# Changing a nanobody against a Phormidesmis zinc-finger protein

The binder, a nanobody, covers a mostly helical surface where aromatic side chains lie among charged and polar ones. That surface belongs to a transcription factor zinc-finger domain-containing protein from Phormidesmis, possibly represented here by a single domain. All structures and outcomes below come from computed models of the interface, not from measurements.

Target sequence: MKCPTCHTHSLQIVSLDTGLIARQCSQCFGHWISSENYWEWLDYREQQQQQQRSHLTQPTHDASNMLSISDRLLPVVDNATANFCADCARLMTKAKVGRGLSFYLDRCSHCHGVWLDQNEWENLKQLELHHQIHYMFSSAWQFSVRQEKVARSDRARTKIPQKTPA

Starting nanobody: QVQLQESGGGLVQAGGSLRLSCAASGSRFFPWKMGWYRQAPGKQRELLASIDVLFNTDYADSVKDRFTISRDNAKNTVYLQINSLKPEDTAVYYCNSLVISYDGDESEYWGQGTQVTVSS

Predicted complex (target, then binder):
Amino acid sequence: MKCPTCHTHSLQIVSLDTGLIARQCSQCFGHWISSENYWEWLDYREQQQQQQRSHLTQPTHDASNMLSISDRLLPVVDNATANFCADCARLMTKAKVGRGLSFYLDRCSHCHGVWLDQNEWENLKQLELHHQIHYMFSSAWQFSVRQEKVARSDRARTKIPQKTPA
Amino acid sequence: QVQLQESGGGLVQAGGSLRLSCAASGSRFFPWKMGWYRQAPGKQRELLASIDVLFNTDYADSVKDRFTISRDNAKNTVYLQINSLKPEDTAVYYCNSLVISYDGDESEYWGQGTQVTVSS
């Protein structure tokens, strides 16, 4: 398997979360998550929530002391380059996340493996979006992203050159 | 397959407040857009508010400033805060969701409805 960005045999097995086995590139620190491992992790997570019921941590509600989301986000490497599937070597599809995030996620249209650049997984976790990665590639999600851009009318978040998916 | 469960309805006095909740449940689904409708007896069902996964909101002019929609993506739950309740707010309140499946198909789901009755 080759890193989607570096094109080298640099992927190593890692655990991204309880029950989520992925691969990390030792050169760029991006993460490859197979479709099978991601969906099995979601099923495991859903089963855990059903067993625990209402014993989850309470939402933080002290708004006077909360840092802004932008202060908690880690810097991301802005890779506008073409990324290739670690398993299939096919060019991958990009999707915007939204929520003021300017980075893209990548997915193989054949095997549905996903690629995240350095720190993107942690940033998704901060926004509680890490369990919704595959839905980001839907037209409904991308429609919501376009609505968010119109409301801002500020083009600062679109300064990064990219191959535009539809 | 996907179920919407409303809660929080009931009888309140005019000037009071209620918080309606609607939880979506299912396997490998995402309620990308959720909303609240109401229907009073003899009236057409009307959209009150909607919110998408990125918190883009839309409100009916008739309820601006009194109603607030919010959502918790981790719980797949949408809320409607209803303040300064009036007798004309008496209706059945319905949760609605546009849901995408893991294969990208979109479907529309409705809850059973919850009664809100405002007395004065």

Numbering runs sequentially along each chain, without an antibody scheme. Each round changes the template, meaning the best design so far, and is compared with it.

## Round 1: tyrosine in place of Phe29

Problem: Tell me whether tyrosine in place of Phe29 affects predicted binding.

Solution: It seems to: predicted binding weakens sharply. In CDR1, the first binding loop, Phe29 makes a backbone hydrogen bond to the target's Tyr135. Tyrosine adds only a hydroxyl, yet the variant has no reliable placement. That contact does not explain the loss. The template stays.

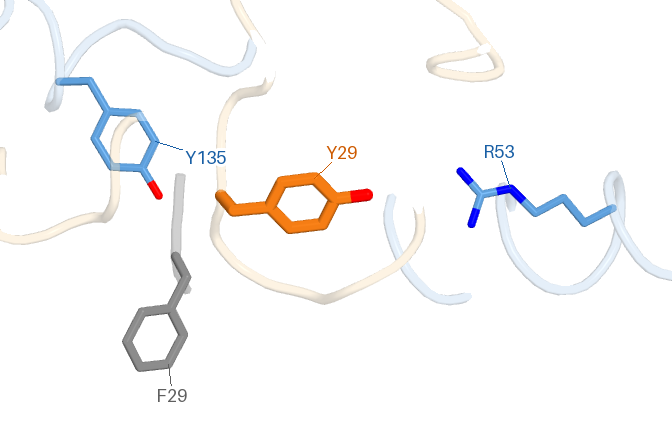
Tyrosine in place of Phe29 near the target's Arg53 and Tyr135, with the old side chain gray, the new one orange and target residues blue. Here and below, any dashes link polar atoms that lie close in one sampled model; a bond that most other predictions lack is treated as absent in the text.

## Round 2: arginine in place of Ser27, alanine in place of Leu54

Problem: Do arginine at 27 and alanine at 54 sacrifice predicted binding strength?

Solution: Yes, much of the predicted strength is sacrificed. Ser27 in CDR1 only grazes the target's Asp43 and Glu46, whereas Leu54 in CDR2 nestles among its Arg99, Trp141, Ser144, Val145 and Glu148. The variant docks uncertainly and is dropped. Alanine may leave a hollow, though either change could be responsible.

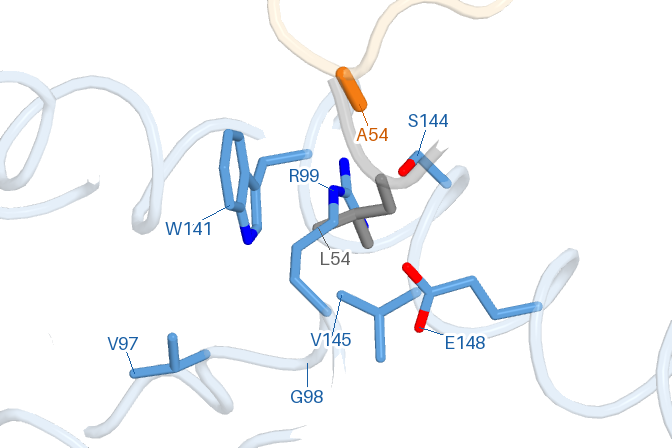
Alanine in place of Leu54, with the target's Arg99, Trp141, Ser144, Val145 and Glu148.

## Round 3: arginine in place of Ser27, proline in place of Ile100

Problem: Would you keep or drop the variant with arginine at 27 and proline at 100?

Solution: Drop it; modelled binding suffers badly. Ser27 contributes little contact, but Ile100 in CDR3 rests against the target's Tyr135 and Ala140. No convincing complex forms. Proline restricts the backbone and might distort the loop, although this pair cannot separate its effect from arginine's.

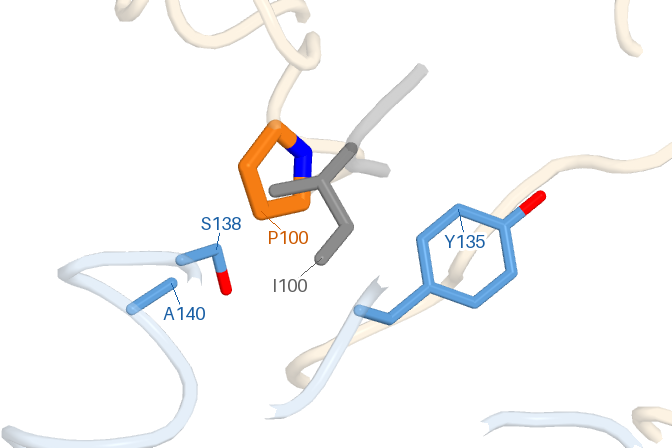
Proline in place of Ile100, overlaid on the template's pose near the target's Tyr135, Ser138 and Ala140.

## Round 4: leucine in place of Phe55, isoleucine in place of Asn56

Problem: Could leucine at 55 and isoleucine at 56 weaken the predicted interaction?

Solution: Yes, they likely weaken it greatly. In CDR2, Phe55 lies against the target's Arg99, while Asn56 hydrogen-bonds to the backbone of its Ser144 and touches Gln147 and Glu148. The pair removes both an aromatic ring and a polar amide, and either loss might explain the uncertain pose. Neither change is kept.

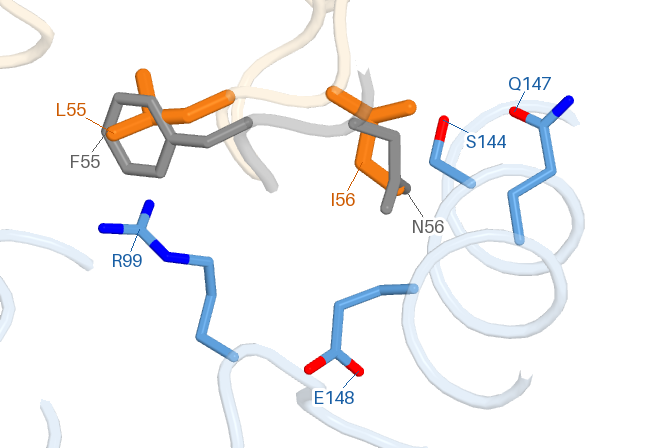
Leucine in place of Phe55 and isoleucine in place of Asn56, with the target's Arg99, Ser144, Gln147 and Glu148.

## Round 5: arginine in place of Ser101

Problem: Tell me whether arginine in place of Ser101 affects predicted binding.

Solution: It doesn't appear to. At this CDR3 position, serine and arginine alike only brush the target's Tyr135. The longer, charged side chain apparently finds no partner, and the template retains serine.

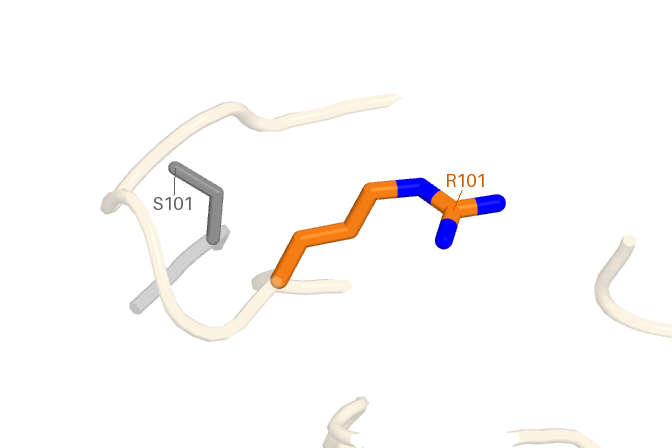
Arginine in place of Ser101, with no target residue close enough to be drawn.

## Round 6: glycine in place of Arg28, threonine in place of Ser101

Problem: Do glycine at 28 and threonine at 101 sacrifice predicted binding strength?

Solution: Yes, predicted strength falls steeply. Arg28 in CDR1 leans on the target's Trp39, forms a salt bridge with Asp43 and makes a backbone hydrogen bond to Tyr135. Ser101 hardly participates. The variant lacks a dependable pose and is discarded. Losing arginine's charge and reach is the likelier cause, though it is not isolated.

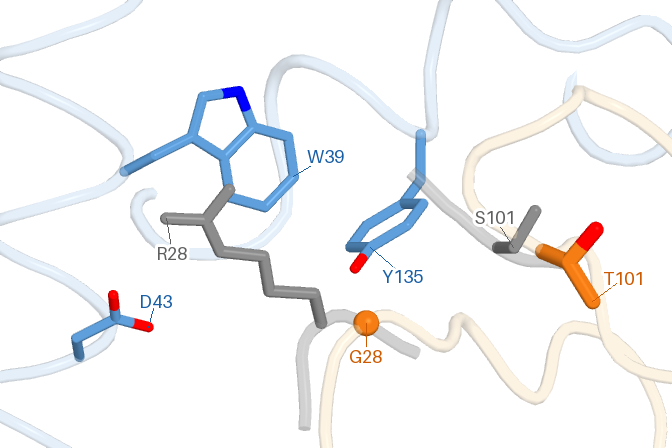
Glycine in place of Arg28 and threonine in place of Ser101, overlaid on the template's pose with the target's Trp39, Asp43 and Tyr135.

## Round 7: threonine in place of Ser27, glutamine in place of Leu54

Problem: Would you keep or drop the variant with threonine at 27 and glutamine at 54?

Solution: Drop it; predicted binding suffers heavily, and the placement is doubtful. Ser27 is peripheral, while Leu54 sits against the target's Trp141 and Val145. Glutamine there is polar and alanine was small, so both may fail to supply enough nonpolar surface. Both variants also change position 27, however.

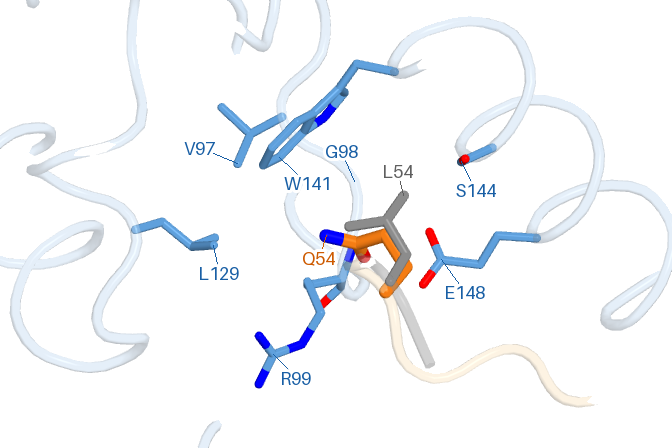
Glutamine in place of Leu54, overlaid on the template's pose with the target's Arg99, Trp141, Ser144 and Glu148.

## Round 8: glutamate in place of Phe55, phenylalanine in place of Ser101

Problem: Could glutamate at 55 and phenylalanine at 101 weaken the predicted interaction?

Solution: Yes, they likely weaken it severely. Glutamate could in principle pair with the target's Arg99, but no credible pose emerges. Like leucine, it lacks the ring that Phe55 lays against that arginine. A bulky ring at the lightly engaged position 101 may also interfere. The template stands.

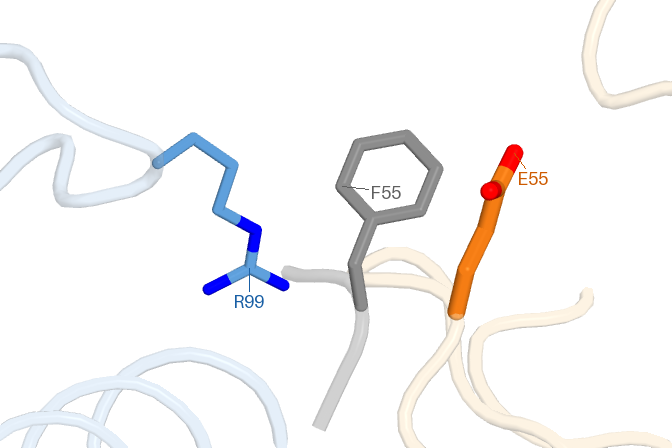
Glutamate in place of Phe55, beside the target's Arg99.

## Round 9: leucine in place of Phe30

Problem: Tell me whether leucine in place of Phe30 affects predicted binding.

Solution: It seems to: predicted binding improves. Phe30 in CDR1 contacts the target's Gln132, Tyr135 and Trp141. Leu30 touches only Gln132, adding a backbone hydrogen bond to it. The pose shifts, so that the binder's Arg28 gains contact with the target's Leu42 and a salt bridge with Glu46, and the binder's Phe29 reaches Trp39. The smaller side chain plausibly lets the loop settle better. This variant becomes the template.

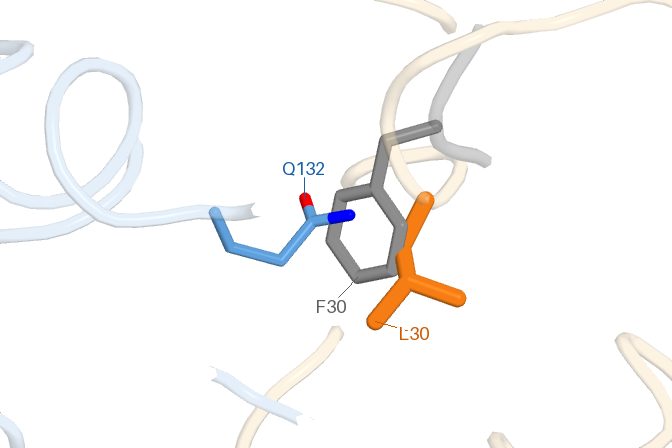
Leucine in place of Phe30 beside the target's Gln132, with the old binder overlaid on the new pose.

## Round 10: glycine in place of Arg28, tyrosine in place of Asp52

Problem: Do glycine at 28 and tyrosine at 52 sacrifice predicted binding strength?

Solution: Yes, the predicted loss is large. Arg28 now bridges to the target's Asp43 and Glu46 while resting on Trp39 and Leu42, and Asp52 in CDR2 hydrogen-bonds to its Ser144. Glycine cannot reach those acids, and tyrosine may crowd the serine. Either could account for the unreliable docking, and both are left behind.

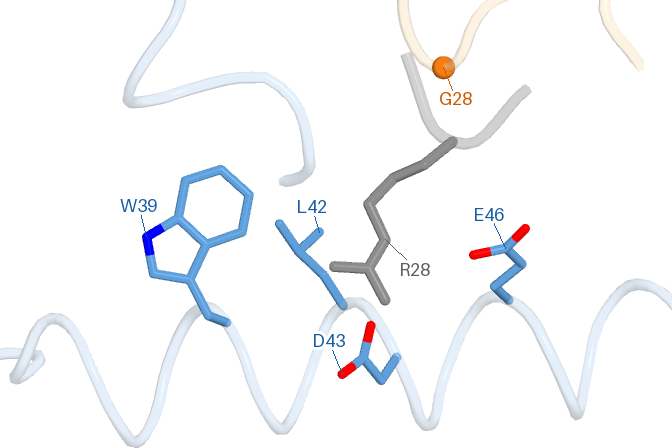
Glycine in place of Arg28, with the target's Trp39, Leu42, Asp43 and Glu46.

## Round 11: lysine in place of Ile100, asparagine in place of Tyr102

Problem: Would you keep or drop the variant with lysine at 100 and asparagine at 102?

Solution: Drop it; computed binding suffers greatly. In the template's CDR3, Ile100 meets the target's Ala140, and Tyr102 meets its Trp39 and His134. The variant finds no convincing position. Lysine's charge may suit the nonpolar contact poorly, or asparagine may be too short.

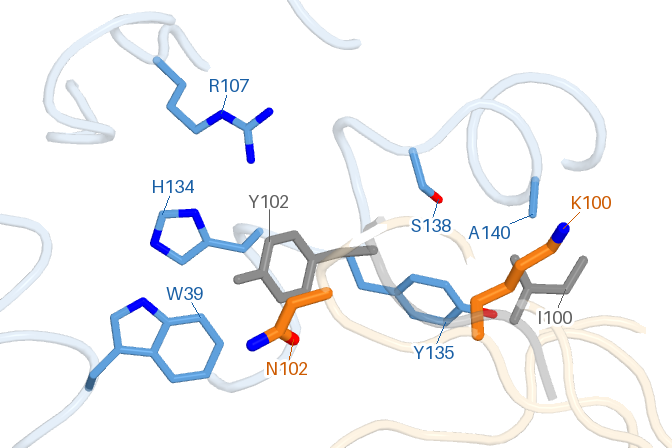
Lysine in place of Ile100 and asparagine in place of Tyr102, with the target's Trp39, His134, Tyr135 and Ala140.

## Round 12: leucine in place of Val53

Problem: Could leucine in place of Val53 weaken the predicted interaction?

Solution: Yes, it likely weakens it a great deal. Val53 in CDR2 presses against the target's Trp141. Leucine is also nonpolar, but it is longer and branches differently, so the loss of a trustworthy pose suggests a tight fit. Valine stays.

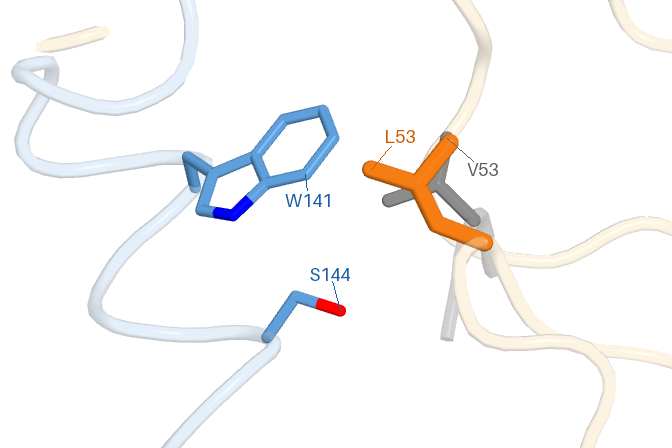
Leucine in place of Val53, with the target's Trp141 and Ser144.

## Round 13: proline in place of Ile100

Problem: Tell me whether proline in place of Ile100 affects predicted binding.

Solution: It seems to: predicted binding weakens drastically. Ile100 touches the target's Ala140, whereas the proline variant cannot be placed with confidence. This time proline acts alone, supporting the idea that its rigid ring or missing backbone NH disturbs CDR3. The template is unchanged.

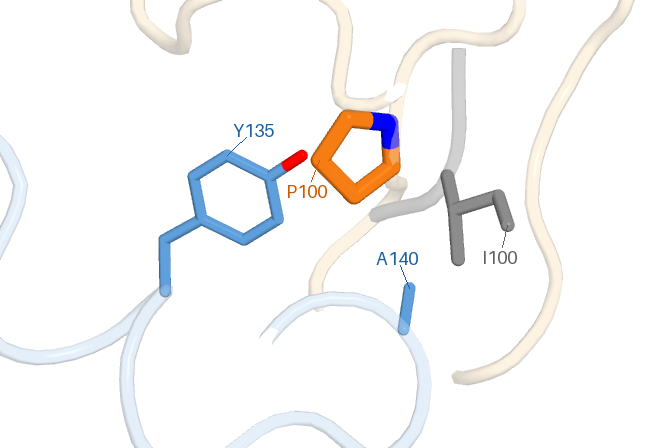
Proline in place of Ile100, with the target's Tyr135 and Ala140.

## Round 14: isoleucine in place of Leu30, glutamine in place of Asn56

Problem: Do isoleucine at 30 and glutamine at 56 sacrifice predicted binding strength?

Solution: Yes, predicted strength drops sharply. Leu30 makes its backbone hydrogen bond to the target's Gln132, and Asn56 bonds to the backbone of the target's Ser144 and Glu148. Both changes preserve chemistry but alter shape, by branching nearer the backbone or lengthening the amide's reach. Either might upset the fit. The variant docks doubtfully and is set aside.

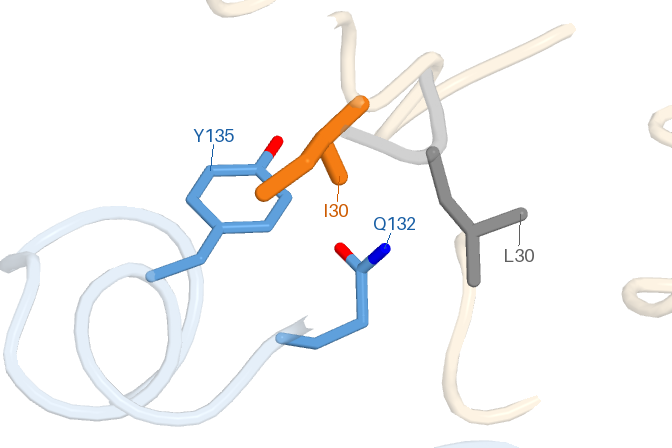
Isoleucine in place of Leu30, overlaid on the template's pose with the target's Gln132 and Tyr135.

## Round 15: valine in place of Ile100, glutamine in place of Tyr102

Problem: Would you keep or drop the variant with valine at 100 and glutamine at 102?

Solution: Keep it; predicted binding improves. The pose shifts, and position 100 trades the target's Ala140 for its Tyr135. Gln102 retains tyrosine's contact with the target's Trp39 but loses His134. Smaller side chains may seat CDR3 better, provided 100 stays nonpolar and 102 keeps enough reach. Neither change can take the credit alone, and both enter the template.

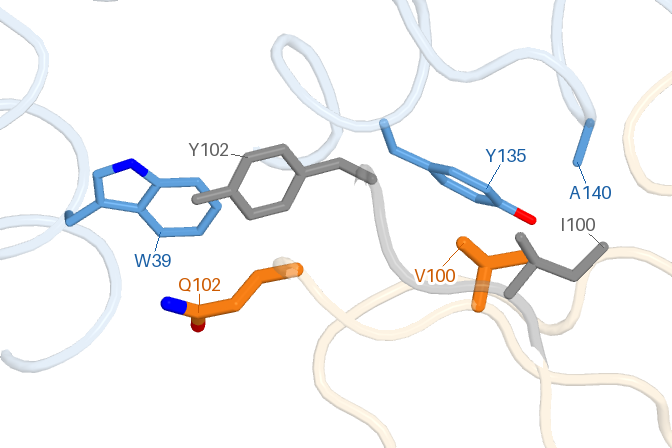
Valine in place of Ile100 and glutamine in place of Tyr102 near the target's Trp39, Tyr135 and Ala140, with the old binder overlaid on the new pose.

## Round 16: arginine in place of Leu30

Problem: Could arginine in place of Leu30 weaken the predicted interaction?

Solution: Yes, it likely weakens it severely. Leu30 now lies against the target's Gln132 and makes backbone hydrogen bonds to Gln132 and Tyr135. With arginine, no reliable complex appears. A long, charged side chain probably fits poorly where leucine outdoes even phenylalanine. Leucine stays.

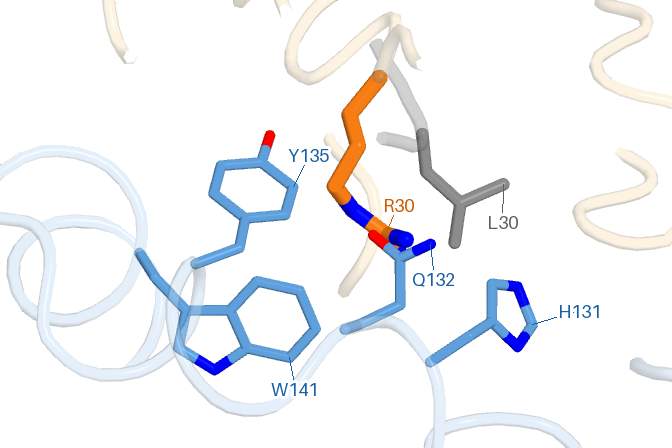
Arginine in place of Leu30, overlaid on the template's pose with the target's His131, Gln132, Tyr135 and Trp141.

## The resulting design

The best design comes from round 15 and carries leucine in place of Phe30, valine in place of Ile100 and glutamine in place of Tyr102. It is predicted to bind far better than the start, with a confidently modelled interface.

Final nanobody: QVQLQESGGGLVQAGGSLRLSCAASGSRFLPWKMGWYRQAPGKQRELLASIDVLFNTDYADSVKDRFTISRDNAKNTVYLQINSLKPEDTAVYYCNSLVVSQDGDESEYWGQGTQVTVSS

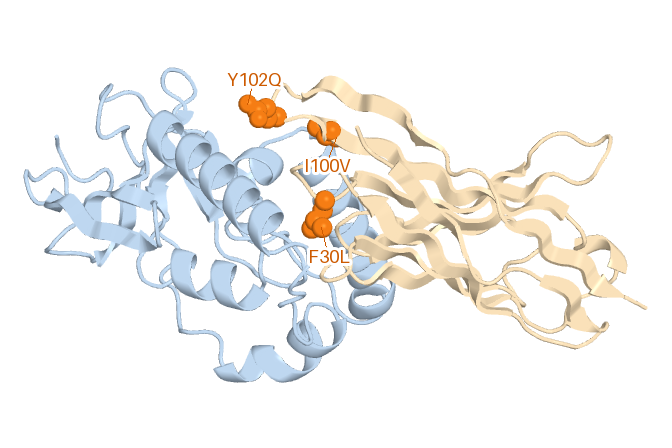
The whole final complex, with the target pale blue, the binder pale orange and the side chains that differ from the start as orange spheres.

## What this target wants from a binder

In CDR1, the predictions favor arginine at 28, pairing with the target's Asp43 and Glu46, and phenylalanine at 29, against its Trp39, Gln132 and Tyr135. Leucine suits position 30. The binder's Trp32, never changed, contacts the target's Tyr135, Ala140, Phe143 and Ser144.

In CDR2, they favor compact valine at 53 and leucine at 54 against the target's Trp141, flanked by the short polar Asp52 and Asn56, which hydrogen-bond to its Ser144. In CDR3, they favor valine at 100 together with glutamine at 102, facing the target's Tyr135 and Trp39 respectively. The support for positions 28, 52, 54 and 56 rests on contacts and paired changes only.

The predictions argue against tyrosine at 29, arginine at 30, leucine at 53 and proline at 100, each costly on its own. The binder's framework Asp72 also lies near the target's Asp62, a possible repulsion that remains untested. Overall, the models favor closely fitted side chains on this surface, where even one added hydroxyl or methylene can be too much.